# A nanobody against an Hpt domain-containing protein

The surface that this binder covers is mostly helical, with a short loop between two helices, and mixes hydrophobic, polar and charged side chains. It belongs to an Hpt domain-containing protein from an unclassified Hydrogenophaga.

Target sequence, possibly one domain of the protein: MNPTTLRPSSAEADTWPELPDIDTAAARQCCGDSLELFKRLLGLLQKNYGGWSEQWLLATSTGHASDKAALCASLHKLRGSAGLMGAYRLALVAGQVEQSLKEDQEQPQAAVQRVGDVLHSLLVQIGAWQASVQASGG

Starting nanobody (VHH): QVKLEESGGGLVQAGGSLRLSCAASGRQIIKYHMGWFRQTPGKERELVAAISGSSDKTHYADSVKGRFTISRDNAKSTVYLQMNSLKPEDTAVYYCAAYGTLFYELYWGPGTQVTVSS

Predicted starting complex, target first:
Amino acid sequence: MNPTTLRPSSAEADTWPELPDIDTAAARQCCGDSLELFKRLLGLLQKNYGGWSEQWLLATSTGHASDKAALCASLHKLRGSAGLMGAYRLALVAGQVEQSLKEDQEQPQAAVQRVGDVLHSLLVQIGAWQASVQASGG
Amino acid sequence: QVKLEESGGGLVQAGGSLRLSCAASGRQIIKYHMGWFRQTPGKERELVAAISGSSDKTHYADSVKGRFTISRDNAKSTVYLQMNSLKPEDTAVYYCAAYGTLFYELYWGPGTQVTVSS
């Protein structure tokens, strides 16, 4: 690295992460342009939903009907959380899956897999970005 | 409220067997969905086997069907995974998990390493 090319420009200092599954314009709106708030929302998603796929795979693999209502409630909350950070694809899939389950159009385990794939992709993107910020800060 | 602890992991040659145990303390697990997950570095946890809290219905990943058997002993608050005909690709950290539907709580053990040498 050339020391004279260390260039924290105003664009880089104010630059939000570019995550494929986040609509940055929507995230900025929801967060009032606060990057700090956005980072906190990402952290909360990781904390509250990092185990979501495993939880629901375990619950739905043995086929108990009461787990479907609980899964739908969880999907409703996940959709709301995703919306607050501009995670448009996760919000869309969570909503579609919630509706399909209520209409008995999709098996619960398949539903969990569909949402889980999108959620996992987003969590990987968030983790990679957080690691890159920590490395660049050192 | 529920503490899970796995045991029985270790090193075994391909074709061998291991029996994992998951002891629960703090609360009876009779109504909990119980299961075993496994994870290799850089991958998501994979559900290996599950047993229903309301019945003895079981589920197995396709990769382990016919080789692994999950069971529970409610009097001892323990879940077992009998692993037969082990293959090198079964090498992973195995985690016990418990899911309670009353309070929607999920508990994990710290994991136990299983290594299958070729």

Residues are numbered sequentially along each chain, not by an antibody scheme. All structures and binding outcomes here are computed predictions, not measurements. Each design makes one change to the current lead, the best sequence so far.

## T101S

The first change removes a methyl group from Thr101 in the binder's CDR3. The starting nanobody has no reliably modelled position on the target, so the threonine's contacts are unknown.

The predicted binding outlook for T101S is positive, and it becomes the current lead. Ser101 has no consistent partner on the target, which leaves the gain unexplained.

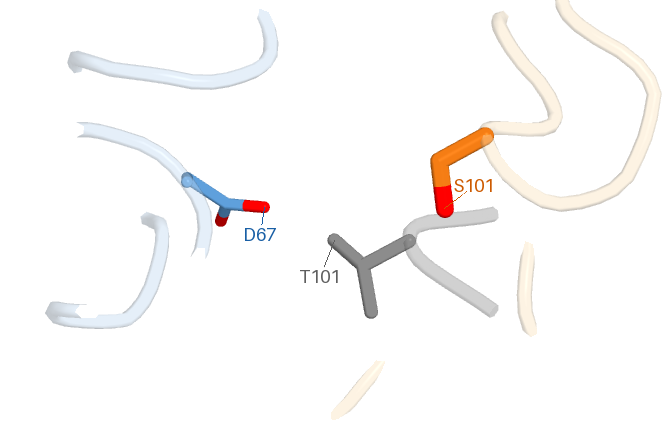
T101S near target Asp67, with the old side chain gray, the new one orange and target residues blue. Each close-up shows one of several predicted models, with close polar atoms joined by dashes; the text counts only contacts that most of the models share.

## Y99F

Tyr99, also in CDR3, lies against target Gln55 and Ala59 and hydrogen-bonds to the glutamine. Phenylalanine is the same ring without the hydroxyl.

There is reason to expect that Y99F makes binding neither stronger nor weaker, and the lead keeps tyrosine. The ring retains both packing contacts, while its hydrogen bond disappears, as does one between binder Ser54 and target His64. The ring appears to matter more than its hydroxyl.

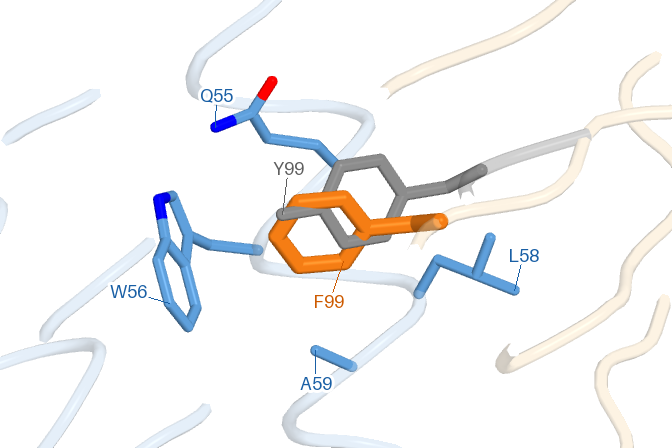
Y99F with target Gln55, Trp56, Leu58 and Ala59.

## S55D

This design puts a negative charge in CDR2 at Ser55, which has no lasting contact with the target.

Set against the current lead, S55D is predicted to bind far better, and it is carried forward. Asp55 has no regular partner in this model either. Elsewhere, framework Leu47 comes to rest on target Leu58, and binder Ser54 loses its hydrogen bond to target His64. The effect may be indirect, since these contacts hardly account for so large a gain.

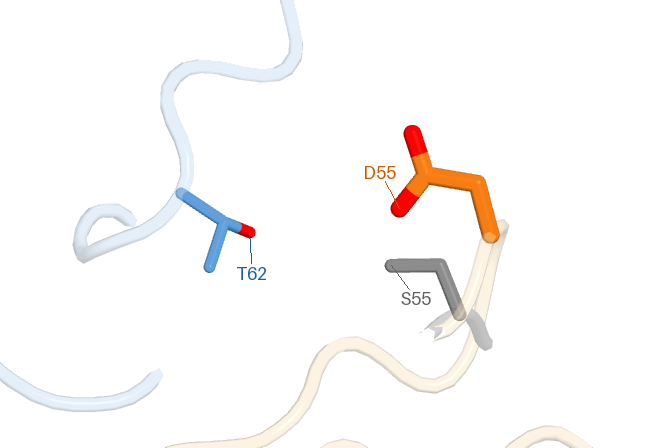
S55D near target Thr62.

## L106Y

Leu106 of CDR3 sits against target Gln55. The change offers a larger, aromatic side chain.

Benchmarked against the current lead, L106Y ranks lower for predicted binding and is set aside. Tyrosine still meets the glutamine, but other contacts shift. Binder Arg45 and Tyr104 reach target Glu54 and Ala70 respectively, while binder His33 and Lys57 leave target Leu58 and Thr62. The ring may nudge the nanobody into a poorer fit.

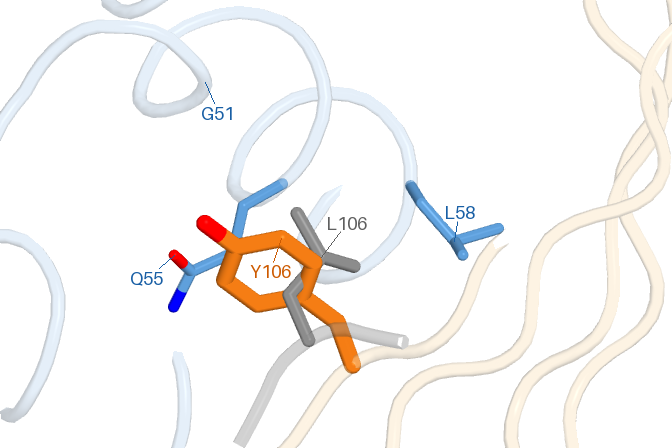
L106Y with target Gly51, Gln55 and Leu58.

## Y99W

In the current lead, binder Tyr99 rests on target Gln55, Leu58 and Ala59. Tryptophan replaces its single ring with two fused rings.

The predicted binding outlook for Y99W is strongly negative, so tyrosine stays. The nanobody no longer has a dependable modelled placement. Because phenylalanine is tolerated, the likely explanation is a site that fits a six-membered ring but not the wider indole.

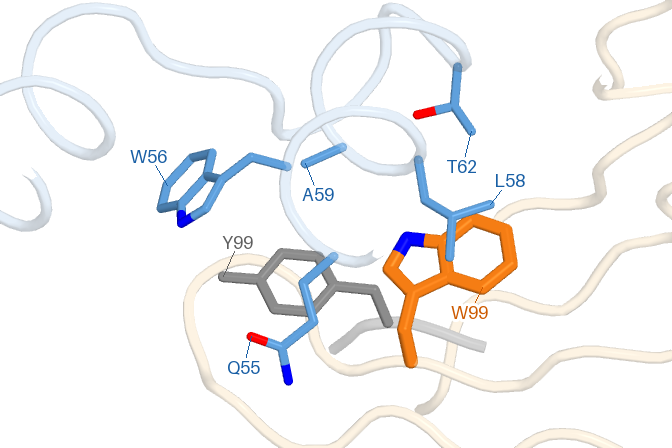
Y99W with target Gln55, Trp56, Leu58, Ala59 and Thr62.

## S52G

Ser52 in CDR2 nestles against Thr62 of the target's loop. Glycine removes the side chain altogether.

S52G is expected to make binding weaker and is not kept. Gly52 only grazes the threonine, and binder Leu47 parts from target Leu58. The serine probably fills a small space, and glycine's flexibility may also loosen CDR2.

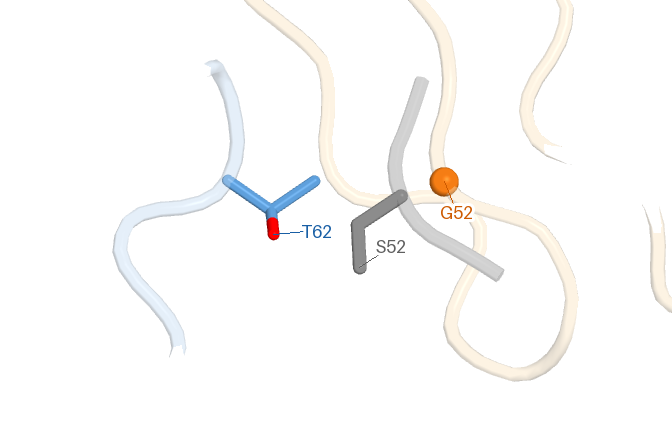
S52G beside target Thr62.

## A50K

Ala50 of CDR2 lightly brushes target Leu58 and Ser61. Lysine brings length and a positive charge.

When A50K is compared with the current lead, its predicted binding is judged far worse, and alanine remains. Lys50 lies on target Leu58 and hydrogen-bonds to target Thr60 and the backbone of target Leu57 and Thr60. However, binder Leu47 loses target Leu58, and binder Ser52 and Lys57 both lose target Thr62. The long side chain seems to make its bonds by wedging neighboring contacts apart.

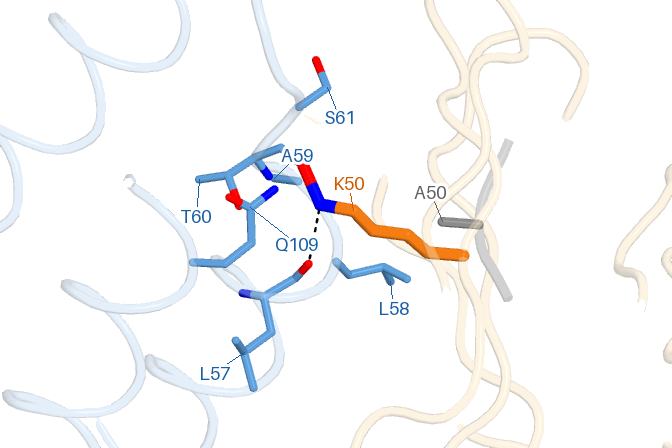
A50K with target Leu57, Leu58, Ala59, Thr60, Ser61 and Gln109.

## K57H

The binder's Lys57, in CDR2, leans on target Thr62. Histidine is shorter, stiffer and usually uncharged.

K57H ranks below the current lead in predicted binding and is dropped. The histidine still touches the threonine, but framework Phe37 and Leu47 both come away from target Leu58. Losing this hydrophobic packing may be the real cost, though it is unclear how the change causes it.

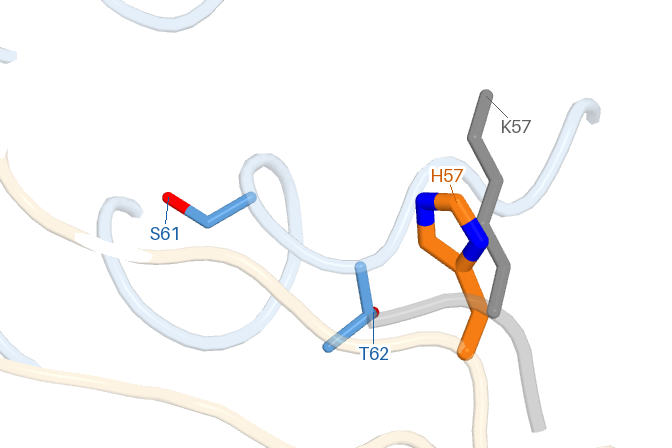
K57H with target Ser61 and Thr62.

## S52W

This design places a tryptophan where the binder's small Ser52 meets target Thr62.

For S52W, the modelled binding outlook is decidedly unfavorable, and the lead is unchanged. Trp52 covers target Thr62 and His64, and binder His33 gains a hydrogen bond to the backbone of target Leu58. The added contacts do not explain the drop. Taken with the glycine design, it suggests a position suited to a side chain of about serine's size.

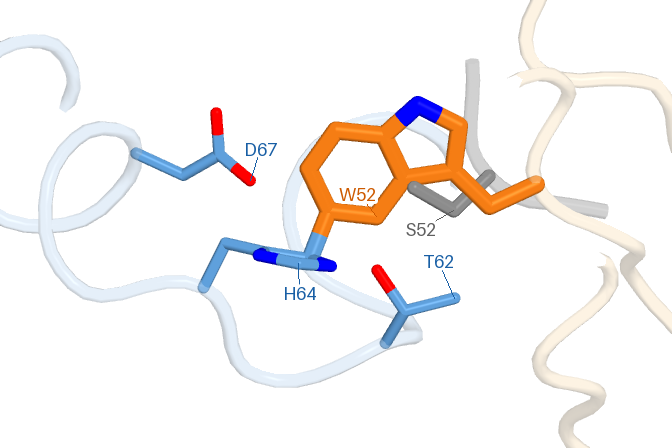
S52W with target Thr62, His64 and Asp67.

## T58S

Thr58 in the binder's CDR2 makes only glancing contact with target Thr62. Serine keeps the hydroxyl and drops the methyl.

There is reason to expect weaker binding from T58S, so threonine is retained. Ser58 makes no persistent contact with the target. So little is lost that the cause may lie within the nanobody, where a branched threonine would favor an extended strand.

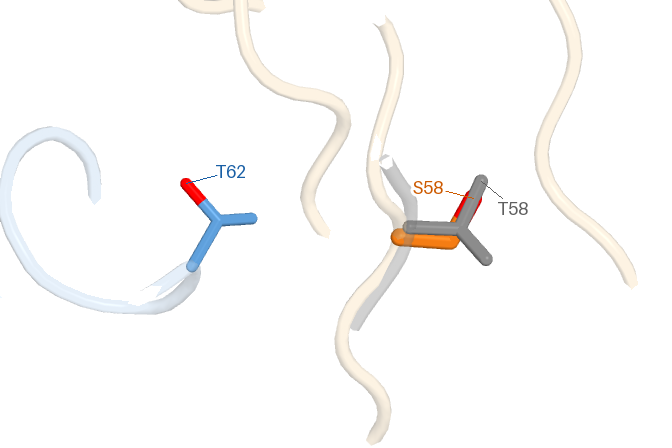
T58S near target Thr62.

## H59E

His59 of CDR2 lies against target Ser61. Glutamate exchanges its ring for a flexible, negatively charged side chain.

Weighed against the current lead, H59E is judged much worse in predicted binding and goes no further. Glu59 still touches the serine, so the contacts offer no clear reason. One possibility is that the carboxylate gives up water without finding a positive partner.

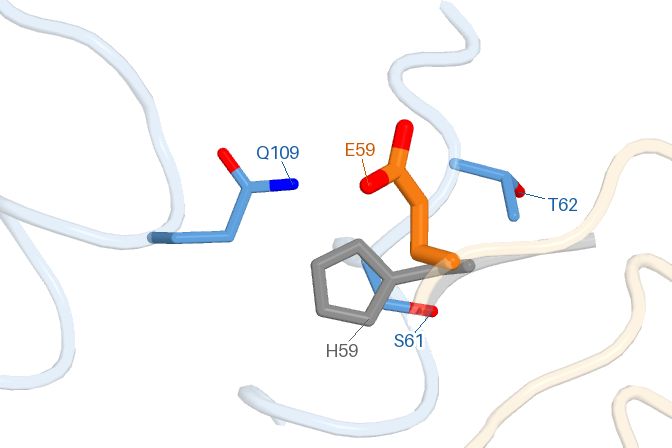
H59E with target Ser61, Thr62 and Gln109.

## S54R

Binder Ser54, in CDR2, now only skims target His64. Arginine extends much farther and carries a positive charge.

In comparison with the current lead, S54R ranks higher for predicted binding and takes its place. Arg54 packs against target His64 and Asp67 and forms a salt bridge with the aspartate. The gain probably comes from reaching an opposite charge that lies beyond serine's range.

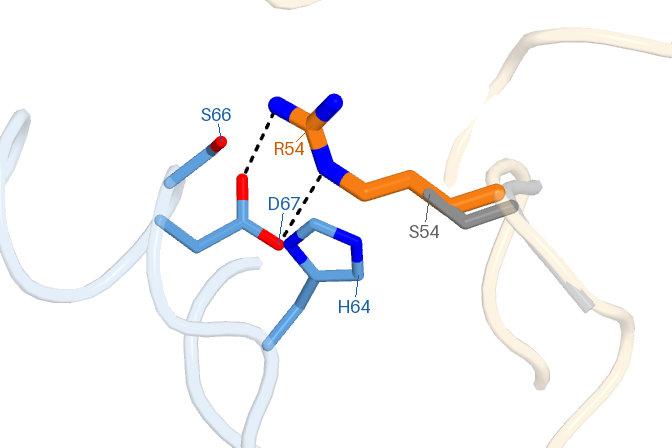
S54R with target His64, Ser66 and Asp67.

## H33T

His33 in CDR1 contacts target Leu58 and Ala59 and hydrogen-bonds to target Asp67. Threonine is smaller and branched.

The computed binding outlook for H33T is favorable, and it becomes the current lead. Thr33 keeps only the leucine contact. Binder Arg54 gains a hydrogen bond to target Ser66 and holds its salt bridge, though it no longer packs against target Asp67. Binder Tyr104 meets target Ala70, while binder Tyr99 loses a hydrogen bond to target Gln55. The smaller residue may let the surrounding loops settle more comfortably.

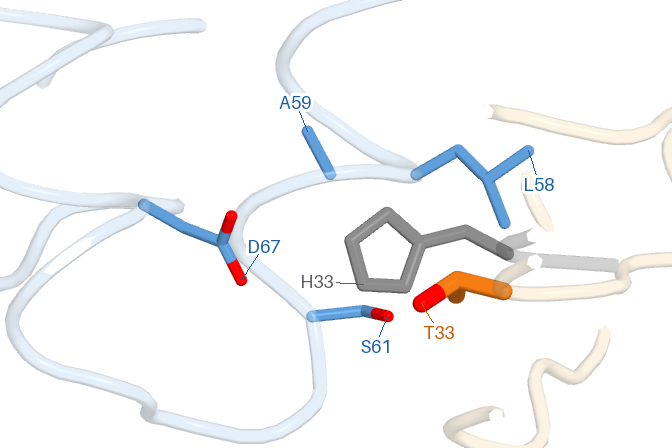
H33T with target Leu58, Ala59, Ser61 and Asp67.

## S52K

Binder Ser52 now both touches target Thr62 and hydrogen-bonds to target His64. Lysine adds a second positive charge close to binder Arg54.

S52K is expected to weaken binding, and serine stays. Lys52 lies along target Thr62 and His64 and forms a salt bridge with target Asp67, while binder Lys57 gains a hydrogen bond to the backbone of target Thr62. But binder Arg54 loses its contacts with target His64 and Ser66. Lysine seems to crowd the arginine, again consistent with a site sized for serine.

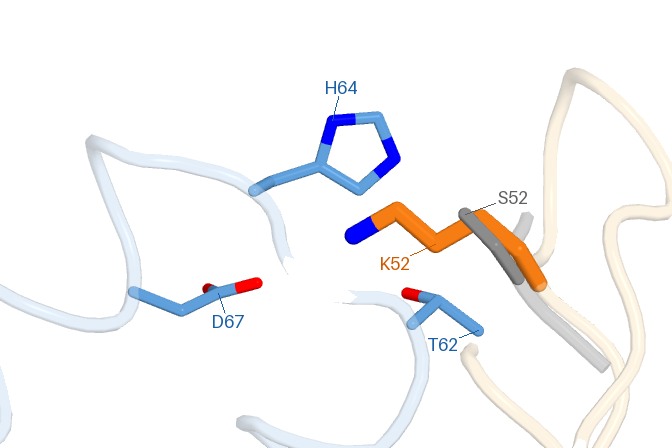
S52K with target Thr62, His64 and Asp67.

## R54K

Binder Arg54 rests on target His64, hydrogen-bonds to target Ser66 and pairs with target Asp67. Lysine carries the same charge on a smaller tip.

Compared with the current lead, R54K is predicted to bind about equally well, so arginine remains. Lys54 reproduces all three interactions, suggesting that reach and positive charge count for more than arginine's particular shape.

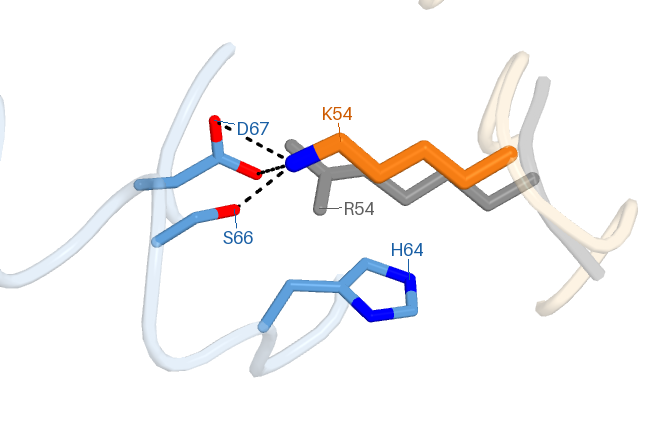
R54K with target His64, Ser66 and Asp67.

## The assembled complex

The best design overall combines T101S, S55D, S54R and H33T. It is predicted to bind far better than the starting nanobody, and its interface is modelled with confidence.

Final sequence: QVKLEESGGGLVQAGGSLRLSCAASGRQIIKYTMGWFRQTPGKERELVAAISGRDDKTHYADSVKGRFTISRDNAKSTVYLQMNSLKPEDTAVYYCAAYGSLFYELYWGPGTQVTVSS

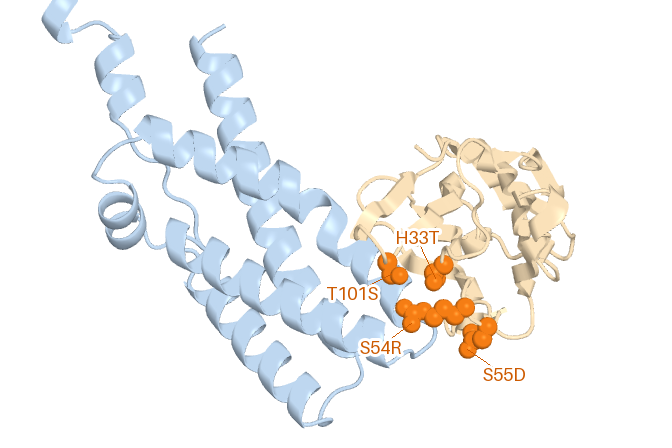
The whole final complex, with the target pale blue, the binder pale orange and side chains that differ from the start as orange spheres.

## What the target wants from a binder

The predictions favor a close-fitting cover for target Leu58, supplied by binder Thr33, Phe37, Leu47 and Tyr99. At binder position 99, tyrosine or phenylalanine serves. Along the same helix, binder Leu106 meets target Glu54 and Gln55, and framework Phe37, Arg45 and Trp108 also contact that glutamate. Binder Tyr104 lies on target Trp56 and Ala70.

Around the target's loop, the models prefer a CDR2 with small Ala50 and Ser52, followed by Lys57, Thr58 and His59, which together face target Ser61 and Thr62. Binder position 54 calls for a long, positive side chain to reach target Asp67. Aspartate is favored at binder position 55, where it hydrogen-bonds to target His64 in the final model, and serine is favored at binder position 101 for reasons the contacts do not reveal.

The predictions argue against added bulk at binder positions 50, 52, 99 and 106, against trimming binder Ser52 or Thr58, and against histidine at binder position 57 or glutamate at 59. They favor new polar contacts that leave the surrounding packing intact.